# Fitting a minibinder to an FMN dependent NADH:quinone oxidoreductase

Let's begin with the surface our binder covered: neighboring helices and a short loop on the FMN dependent NADH:quinone oxidoreductase from Sphingomonas, where alanines and larger hydrophobic side chains lay among charged ones. Every structure and binding effect here was computed, and none was measured.

Here was the target: MKLLHLDSSIMGEGSASRAISAAIVEQFRKTVPNLNVVYRDLAAEPIPHMTLDAFLKLEEGEDVEQFLNADVVVIGAGFYNFSIPSQLKAWIDRIAVKGKTFTYGESGPVGLAAGKRVIVALARGNVYGVGSLYAAYEHAETLLRSIFGFVGADVEVIVAEGLGRGEDARLAAIEGALAQARQLSQSSLAAVA

And here was the starting minibinder, 63 residues long: HRLTLSDFPPEEQPLIKALMGIARDYAKKAFREAGINPEENEEEFLDEVDKVVMKLRDGTPLQ

Predicted starting complex, target first:
Amino acid sequence: MKLLHLDSSIMGEGSASRAISAAIVEQFRKTVPNLNVVYRDLAAEPIPHMTLDAFLKLEEGEDVEQFLNADVVVIGAGFYNFSIPSQLKAWIDRIAVKGKTFTYGESGPVGLAAGKRVIVALARGNVYGVGSLYAAYEHAETLLRSIFGFVGADVEVIVAEGLGRGEDARLAAIEGALAQARQLSQSSLAAVA
Amino acid sequence: HRLTLSDFPPEEQPLIKALMGIARDYAKKAFREAGINPEENEEEFLDEVDKVVMKLRDGTPLQ
């Protein structure tokens, strides 16, 4: 099994999304023999802003091939200005590629990444979940579900939110997300090759 | 005994390192709110950090 692990938080030590994404990967390591993990820190080694030259060469890009070669993609994402980190968006711009991850059929767009699992560790300072006071401001989870759904991947999101509501609330939210990550192995983490 | 990364299997060490960062931030904030300087109380501070790391790793609440 090939796992691609991406982190994108601008926070160093103490990042909730980095801890949760690491916990997800650890559960795969415990349950999948001979796991091949490729790690990228998109904050430490950022992908440039999209340019026309890069856009015209998307089919030749290494990022989309790395995405296609992975059976599972684990993404650590913080929440900045109602959405995902810009570092993660730059990577997304390289992997949504016509003829590689999606195409057009007679009834509209068709995803080409069927059978791929995308698991997102999403950290939010306030509470933005469905049914909350600020749910209409949430554009990170909804964006990631839309993008990876569009390419035909199976999307799961583990959320730790309310992280800015005091130290006990922060720790409890992280504990809850870590518990969800540990339960992934119990719900069948083995990917079908 | 003071926790170090080498106390854990190599494959777990990325997770432990991330938990250490979270635990340090939590303990610093808790000590500051209690009016306790972490640098002047290093042993107590590091004891709290190690306790929080193990709690997060094991998912077991402290009694």

The binder's first helix laid L15, A18 and I22 along the target's A19, A22, A23 and I174. Further on, the binder's Y26 met the target's L171, as did V52 and L56 from the binder's second helix. Each round mutated the best design so far, which we'll call the parent.

## Round 1: L15W/I22V

L15W/I22V was predicted to make the binder hold the target far less well. Binder L15 had rested against target A22, A23 and E26, and binder I22 against target G14 and I174. The variant could not be placed reliably. Tryptophan may have crowded one site, or valine underfilled the other. The starting design remained the parent.

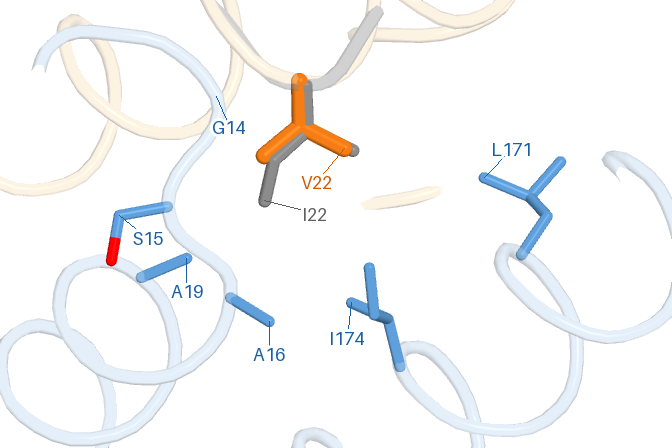
I22V laid onto the parent's pose, with the old side chain gray, the new one orange, and target residues including G14, A19 and I174 blue. Throughout, dashed lines are the polar contacts of just the one model drawn; the text goes by what most predictions agree on, which may be fewer bonds.

## Round 2: D25M

For D25M, we'd expect stronger binding than the parent's. Aspartate, on the first helix, had only grazed target G14. Methionine settled against it, and binder I22 gained contact with target A19. A flexible, uncharged side chain plausibly suited a glycine surface with acidic neighbors. D25M was carried forward.

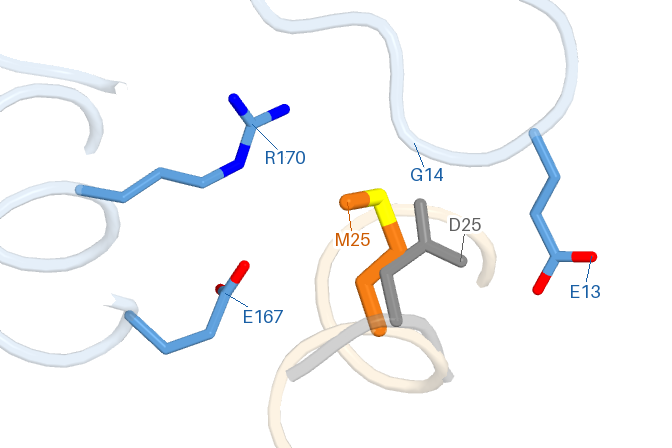
D25M among target E13, G14, E167 and R170.

## Round 3: A18S/M25D

Next came A18S/M25D, and predicted affinity worsened sharply. Binder S18 kept alanine's contact with target A19, but the restored aspartate left target G14 and merely brushed E167. Binder I22 and L62 lost contacts, though K17 reached target E13 and K55 paired with target E175. Undoing the methionine probably hurt, and serine's share was unclear. Neither mutation was kept.

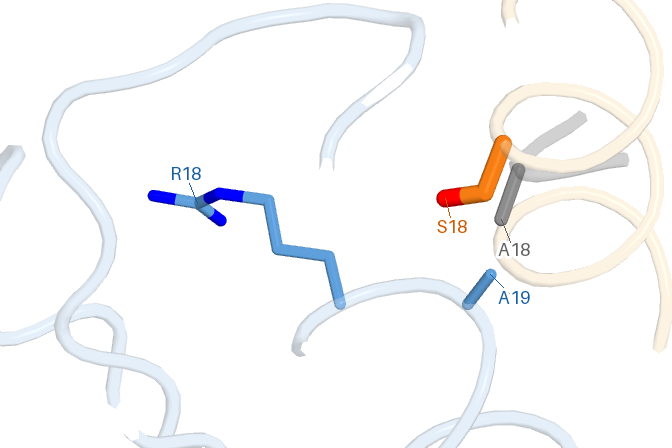
A18S beside target R18 and A19.

## Round 4: E12M/G21Q

The E12M/G21Q mutant was classed as strongly affinity-reducing in the prediction. On the first helix, E12 had lain against the target's like-charged E26, while G21 skimmed target E13 and G14. No dependable arrangement emerged for the variant. Perhaps glutamine lacked room beside the target's loop, but either mutation could have been responsible. The parent stood.

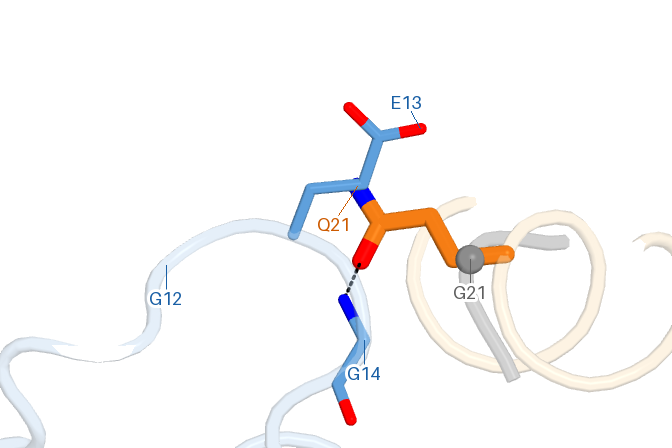
G21Q near target G12, E13 and G14.

## Round 5: P14L/L62I

P14L/L62I made the modelled binding better. Proline in the first helix had scarcely reached target A22, whereas leucine lay against target Y39. In the binder's tail, I62 preserved the contacts with target L171 and E175, including a backbone hydrogen bond. Binder M25 gained target R170, while I22 lost target A19. Leucine against an aromatic ring was an appealing explanation, but the mutations came together, and both were carried forward.

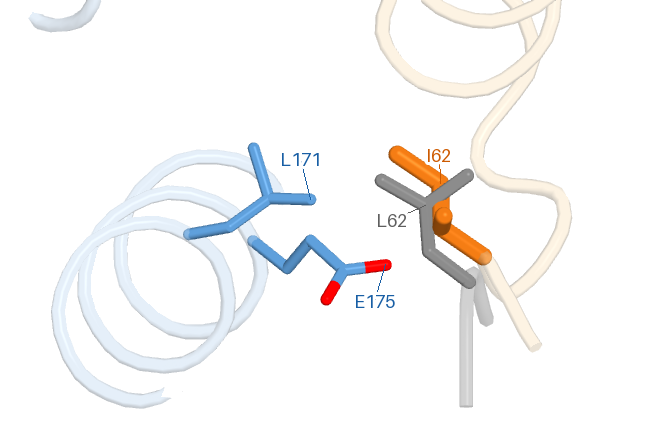
L62I beside target L171 and E175.

## Round 6: Y26W/R57F

For Y26W/R57F, expected binding was far weaker than the parent's. Binder Y26 had leaned on target E167 and L171, while R57, on the second helix, lightly touched target R182. The variant found no convincing placement. A bulkier ring at 26 or the lost charge at 57 might have mattered. Both were dropped.

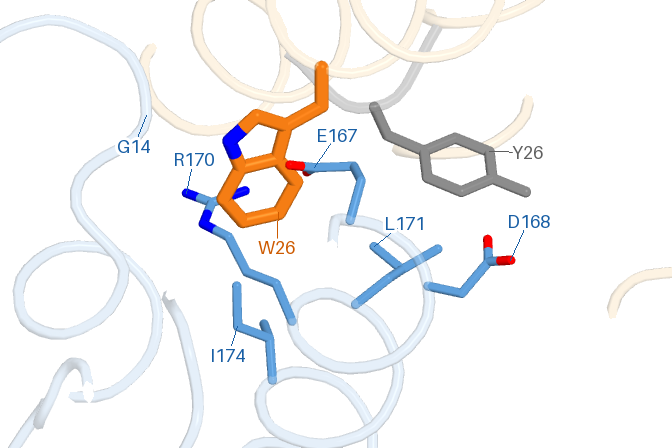
Y26W laid onto the parent's pose, near target E167, D168, R170 and L171.

## Round 7: E12N/L15M

With E12N/L15M, computed affinity fell steeply. Binder N12 replaced a like-charge encounter with a hydrogen bond to target E26. Binder M15 still met target A22 and E26, but lost A23. Branched leucine may have fitted that alanine patch better, though this was not isolated. Notice that a new hydrogen bond guaranteed nothing. The parent stayed.

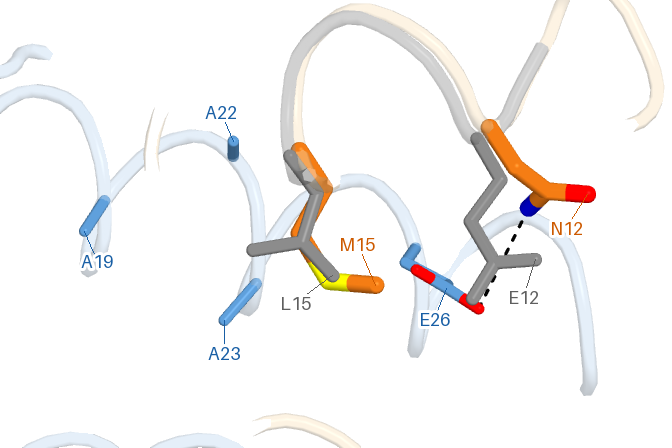
L15M and E12N facing target A19, A22, A23 and E26.

## Round 8: L19F

The prediction classed L19F as affinity-reducing. This first-helix leucine had only brushed target A19 and L178. Phenylalanine pressed against L178, binder M25 reached target L171, and binder Y26 gained hydrogen bonds to target E175 and the L171 backbone. But binder L56 lost its packing against target L178, as did E12 against target E26. The ring may have displaced a useful neighbor, and it was not kept.

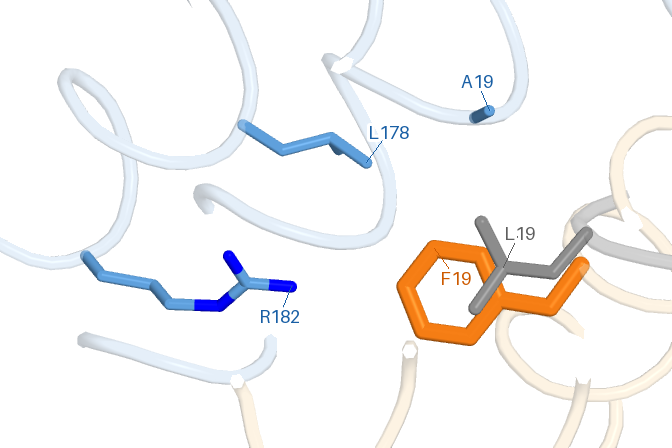
L19F near target A19, L178 and R182.

## Round 9: G59Q

G59Q was predicted to make binding far worse. This glycine, in the loop after the binder's second helix, had hardly touched target R182, yet the variant could not be positioned with confidence. The contacts did not explain that. Glycine allows unusual backbone angles, which the loop may have needed, and the parent retained it.

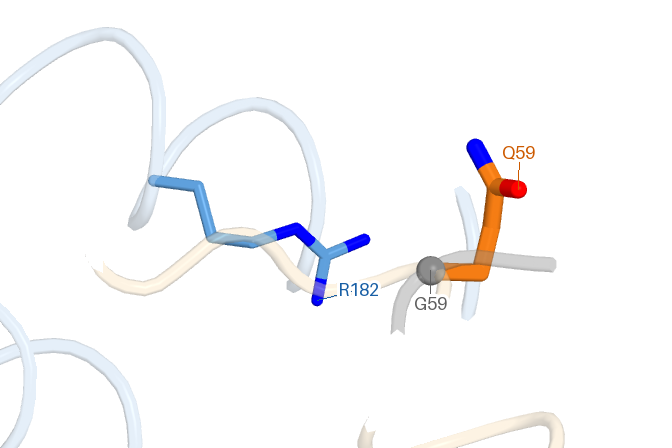
G59Q laid onto the parent's pose, beside target R182.

## Round 10: E12S/I22D

For E12S/I22D, we'd expect much weaker binding than the parent's. Binder E12 had adjoined target E26, and binder I22 had covered target G14 and I174. The variant's placement was uncertain. Burying aspartate against hydrophobic surface would be costly, making it the likelier culprit, although serine was not tested alone. Neither went forward.

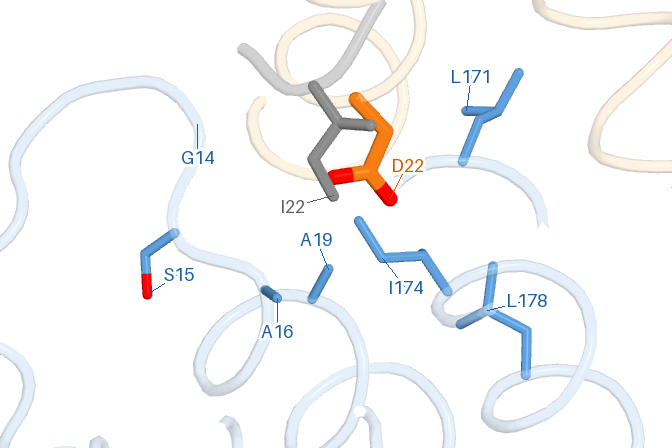
I22D laid onto the parent's pose, among target G14, A19, L171 and I174.

## Round 11: G21K/M25D

Then came G21K/M25D, and modelled affinity worsened greatly. Binder K21 found no lasting partner, despite the target's nearby E13. Aspartate at 25 gave up methionine's contacts with target G14 and R170, only grazing E167, and binder I22 also lost target G14. This again fitted a preference for methionine over aspartate, without clearing lysine. The parent was unchanged.

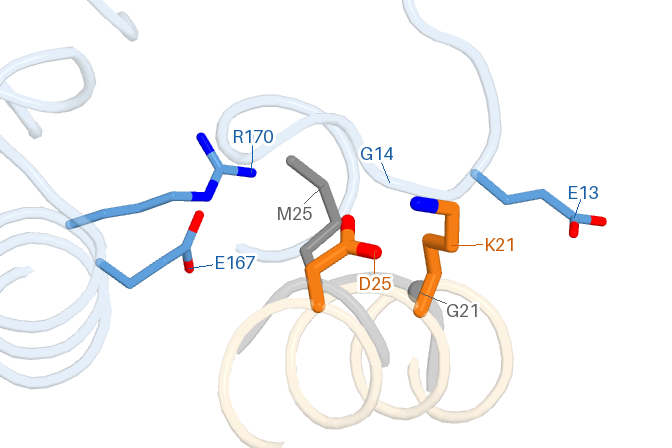
M25D and G21K near target E13, G14, E167 and R170.

## Round 12: L56R

The L56R mutant was computed to be strongly affinity-reducing. From the binder's second helix, leucine had bridged target L171 and L178. With arginine, no trustworthy complex emerged. A long, charged side chain presumably sat poorly between those leucines, and L56 stayed.

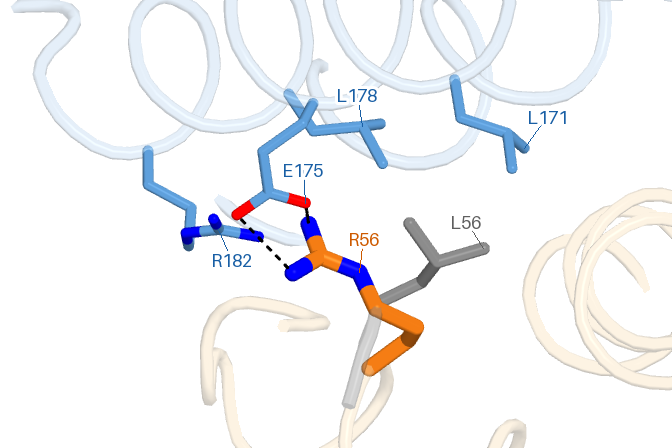
L56R among target L171, E175, L178 and R182.

## Round 13: L14T

L14T made the predicted binding far worse. Threonine lost leucine's contact with target Y39 and only skimmed A22, while binder M25 lost target R170. Here a single mutation showed that position 14 mattered, probably because a short, polar side chain could not cover the tyrosine. The parent kept leucine.

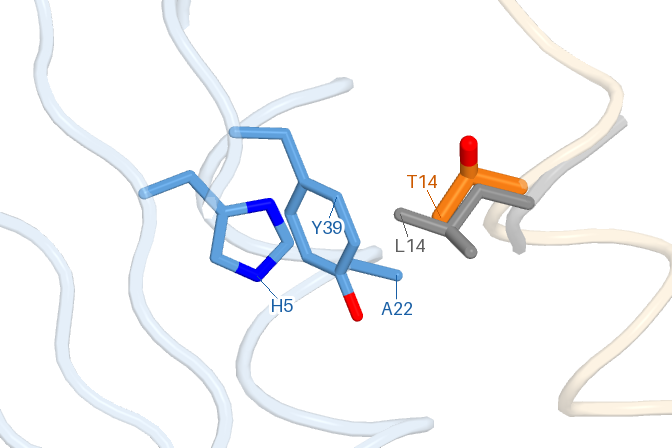
L14T near target H5, A22 and Y39.

## Round 14: G59Q/P61N

For G59Q/P61N, expected binding was far below the parent's. The binder's loop residues G59 and P61 had made only glancing contact with target R182 and E175, respectively, and the variant had no reliable placement. G59Q alone had already done this, so we learned only that P61N did not rescue it. Both were discarded.

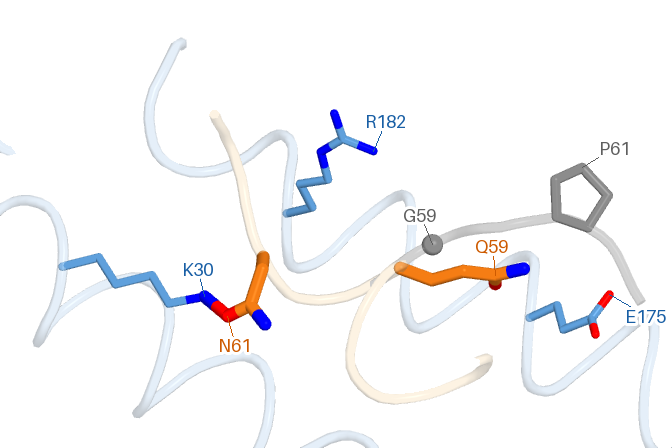
G59Q and P61N with target K30, E175 and R182.

## Round 15: E12F/R24Q

With E12F/R24Q, predicted affinity dropped a long way. Binder F12 still lay against target E26, now without the like charge. But replacing R24 on the first helix removed a salt bridge to target E13, and glutamine found no steady partner. That loss may have mattered, even though binder R57 gained a salt bridge to target E26. The parent stood.

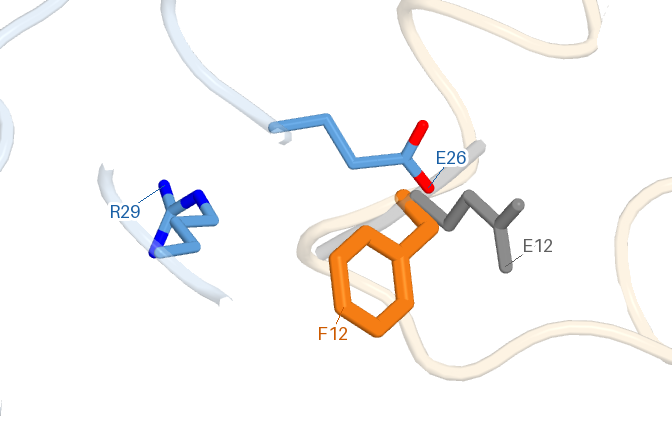
E12F beside target E26 and R29.

## Round 16: S6A/K29H

The prediction classed S6A/K29H as affinity-enhancing. Position 6, in a binder loop, had no lasting target contact before or after. On the first helix, H29 rested against target E167, as lysine had. The contacts offered no explanation, and neither mutation could claim the credit alone. Both were carried forward.

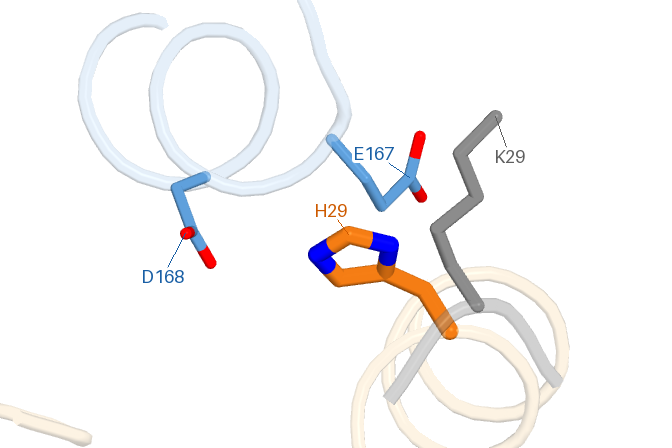
K29H beside target E167 and D168.

## Round 17: H29Y

H29Y left the modelled binding about the same. Tyrosine kept the contact with target E167 and added packing and a hydrogen bond with target D168. Perhaps that bond merely replaced one to water. The parent kept histidine.

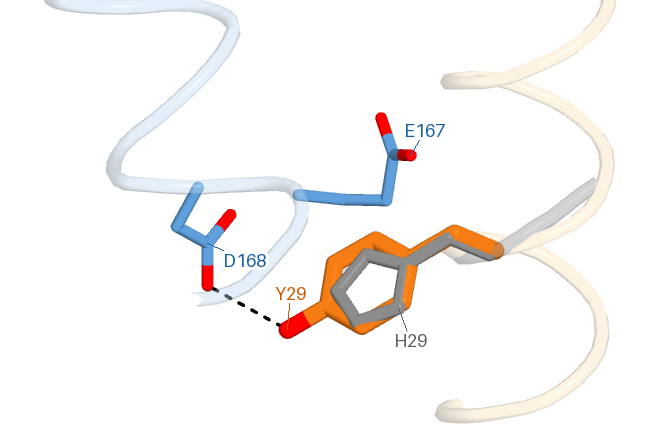
H29Y beside target E167 and D168.

## The design with S6A/P14L/D25M/K29H/L62I

The best design overall came from round 16. It had a confidently modelled interface and was predicted to bind far better than the start.

Here was its sequence: HRLTLADFPPEEQLLIKALMGIARMYAKHAFREAGINPEENEEEFLDEVDKVVMKLRDGTPIQ

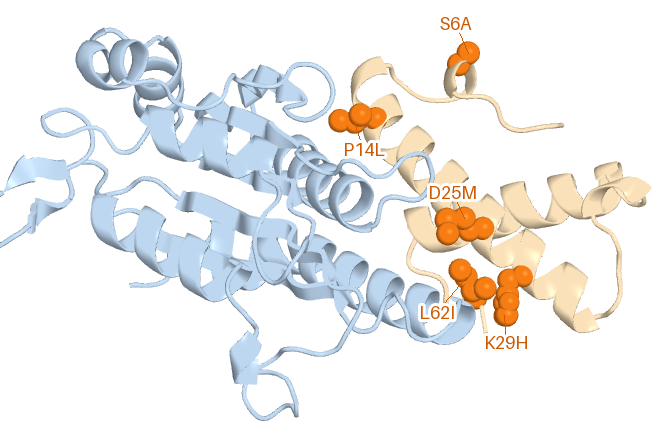
The whole final complex, with the target pale blue, the binder pale orange, and side chains that differ from the start as orange spheres.

So what did this target want? The predictions favored a hydrophobic stripe along the binder's first helix: L14 against target Y39, L15 over target A22 and A23, small A18 against target A19, and I22 on target G14 and I174. They preferred methionine to aspartate at 25, where it finally lay against target E167 and R170. Binder Y26, L56 and I62 gathered around target L171, with L56 also covering target L178. At the edges, the favored design paired R24 with target E13, and histidine or tyrosine at 29 served about equally beside target E167.

The clearest things to avoid, each shown by a single mutation, were threonine at binder position 14, phenylalanine at 19, aspartate at 25, arginine at 56 and glutamine in place of the loop's G59. Paired mutations suggested, less firmly, leaving L15, G21, I22, R24 and Y26 alone. Binder E12 was never changed by itself, so the value of removing its charge stayed open. Above all, the predictions favored hydrophobic side chains sized to their sites, and extra bulk or an extra hydrogen bond was no assurance of a gain.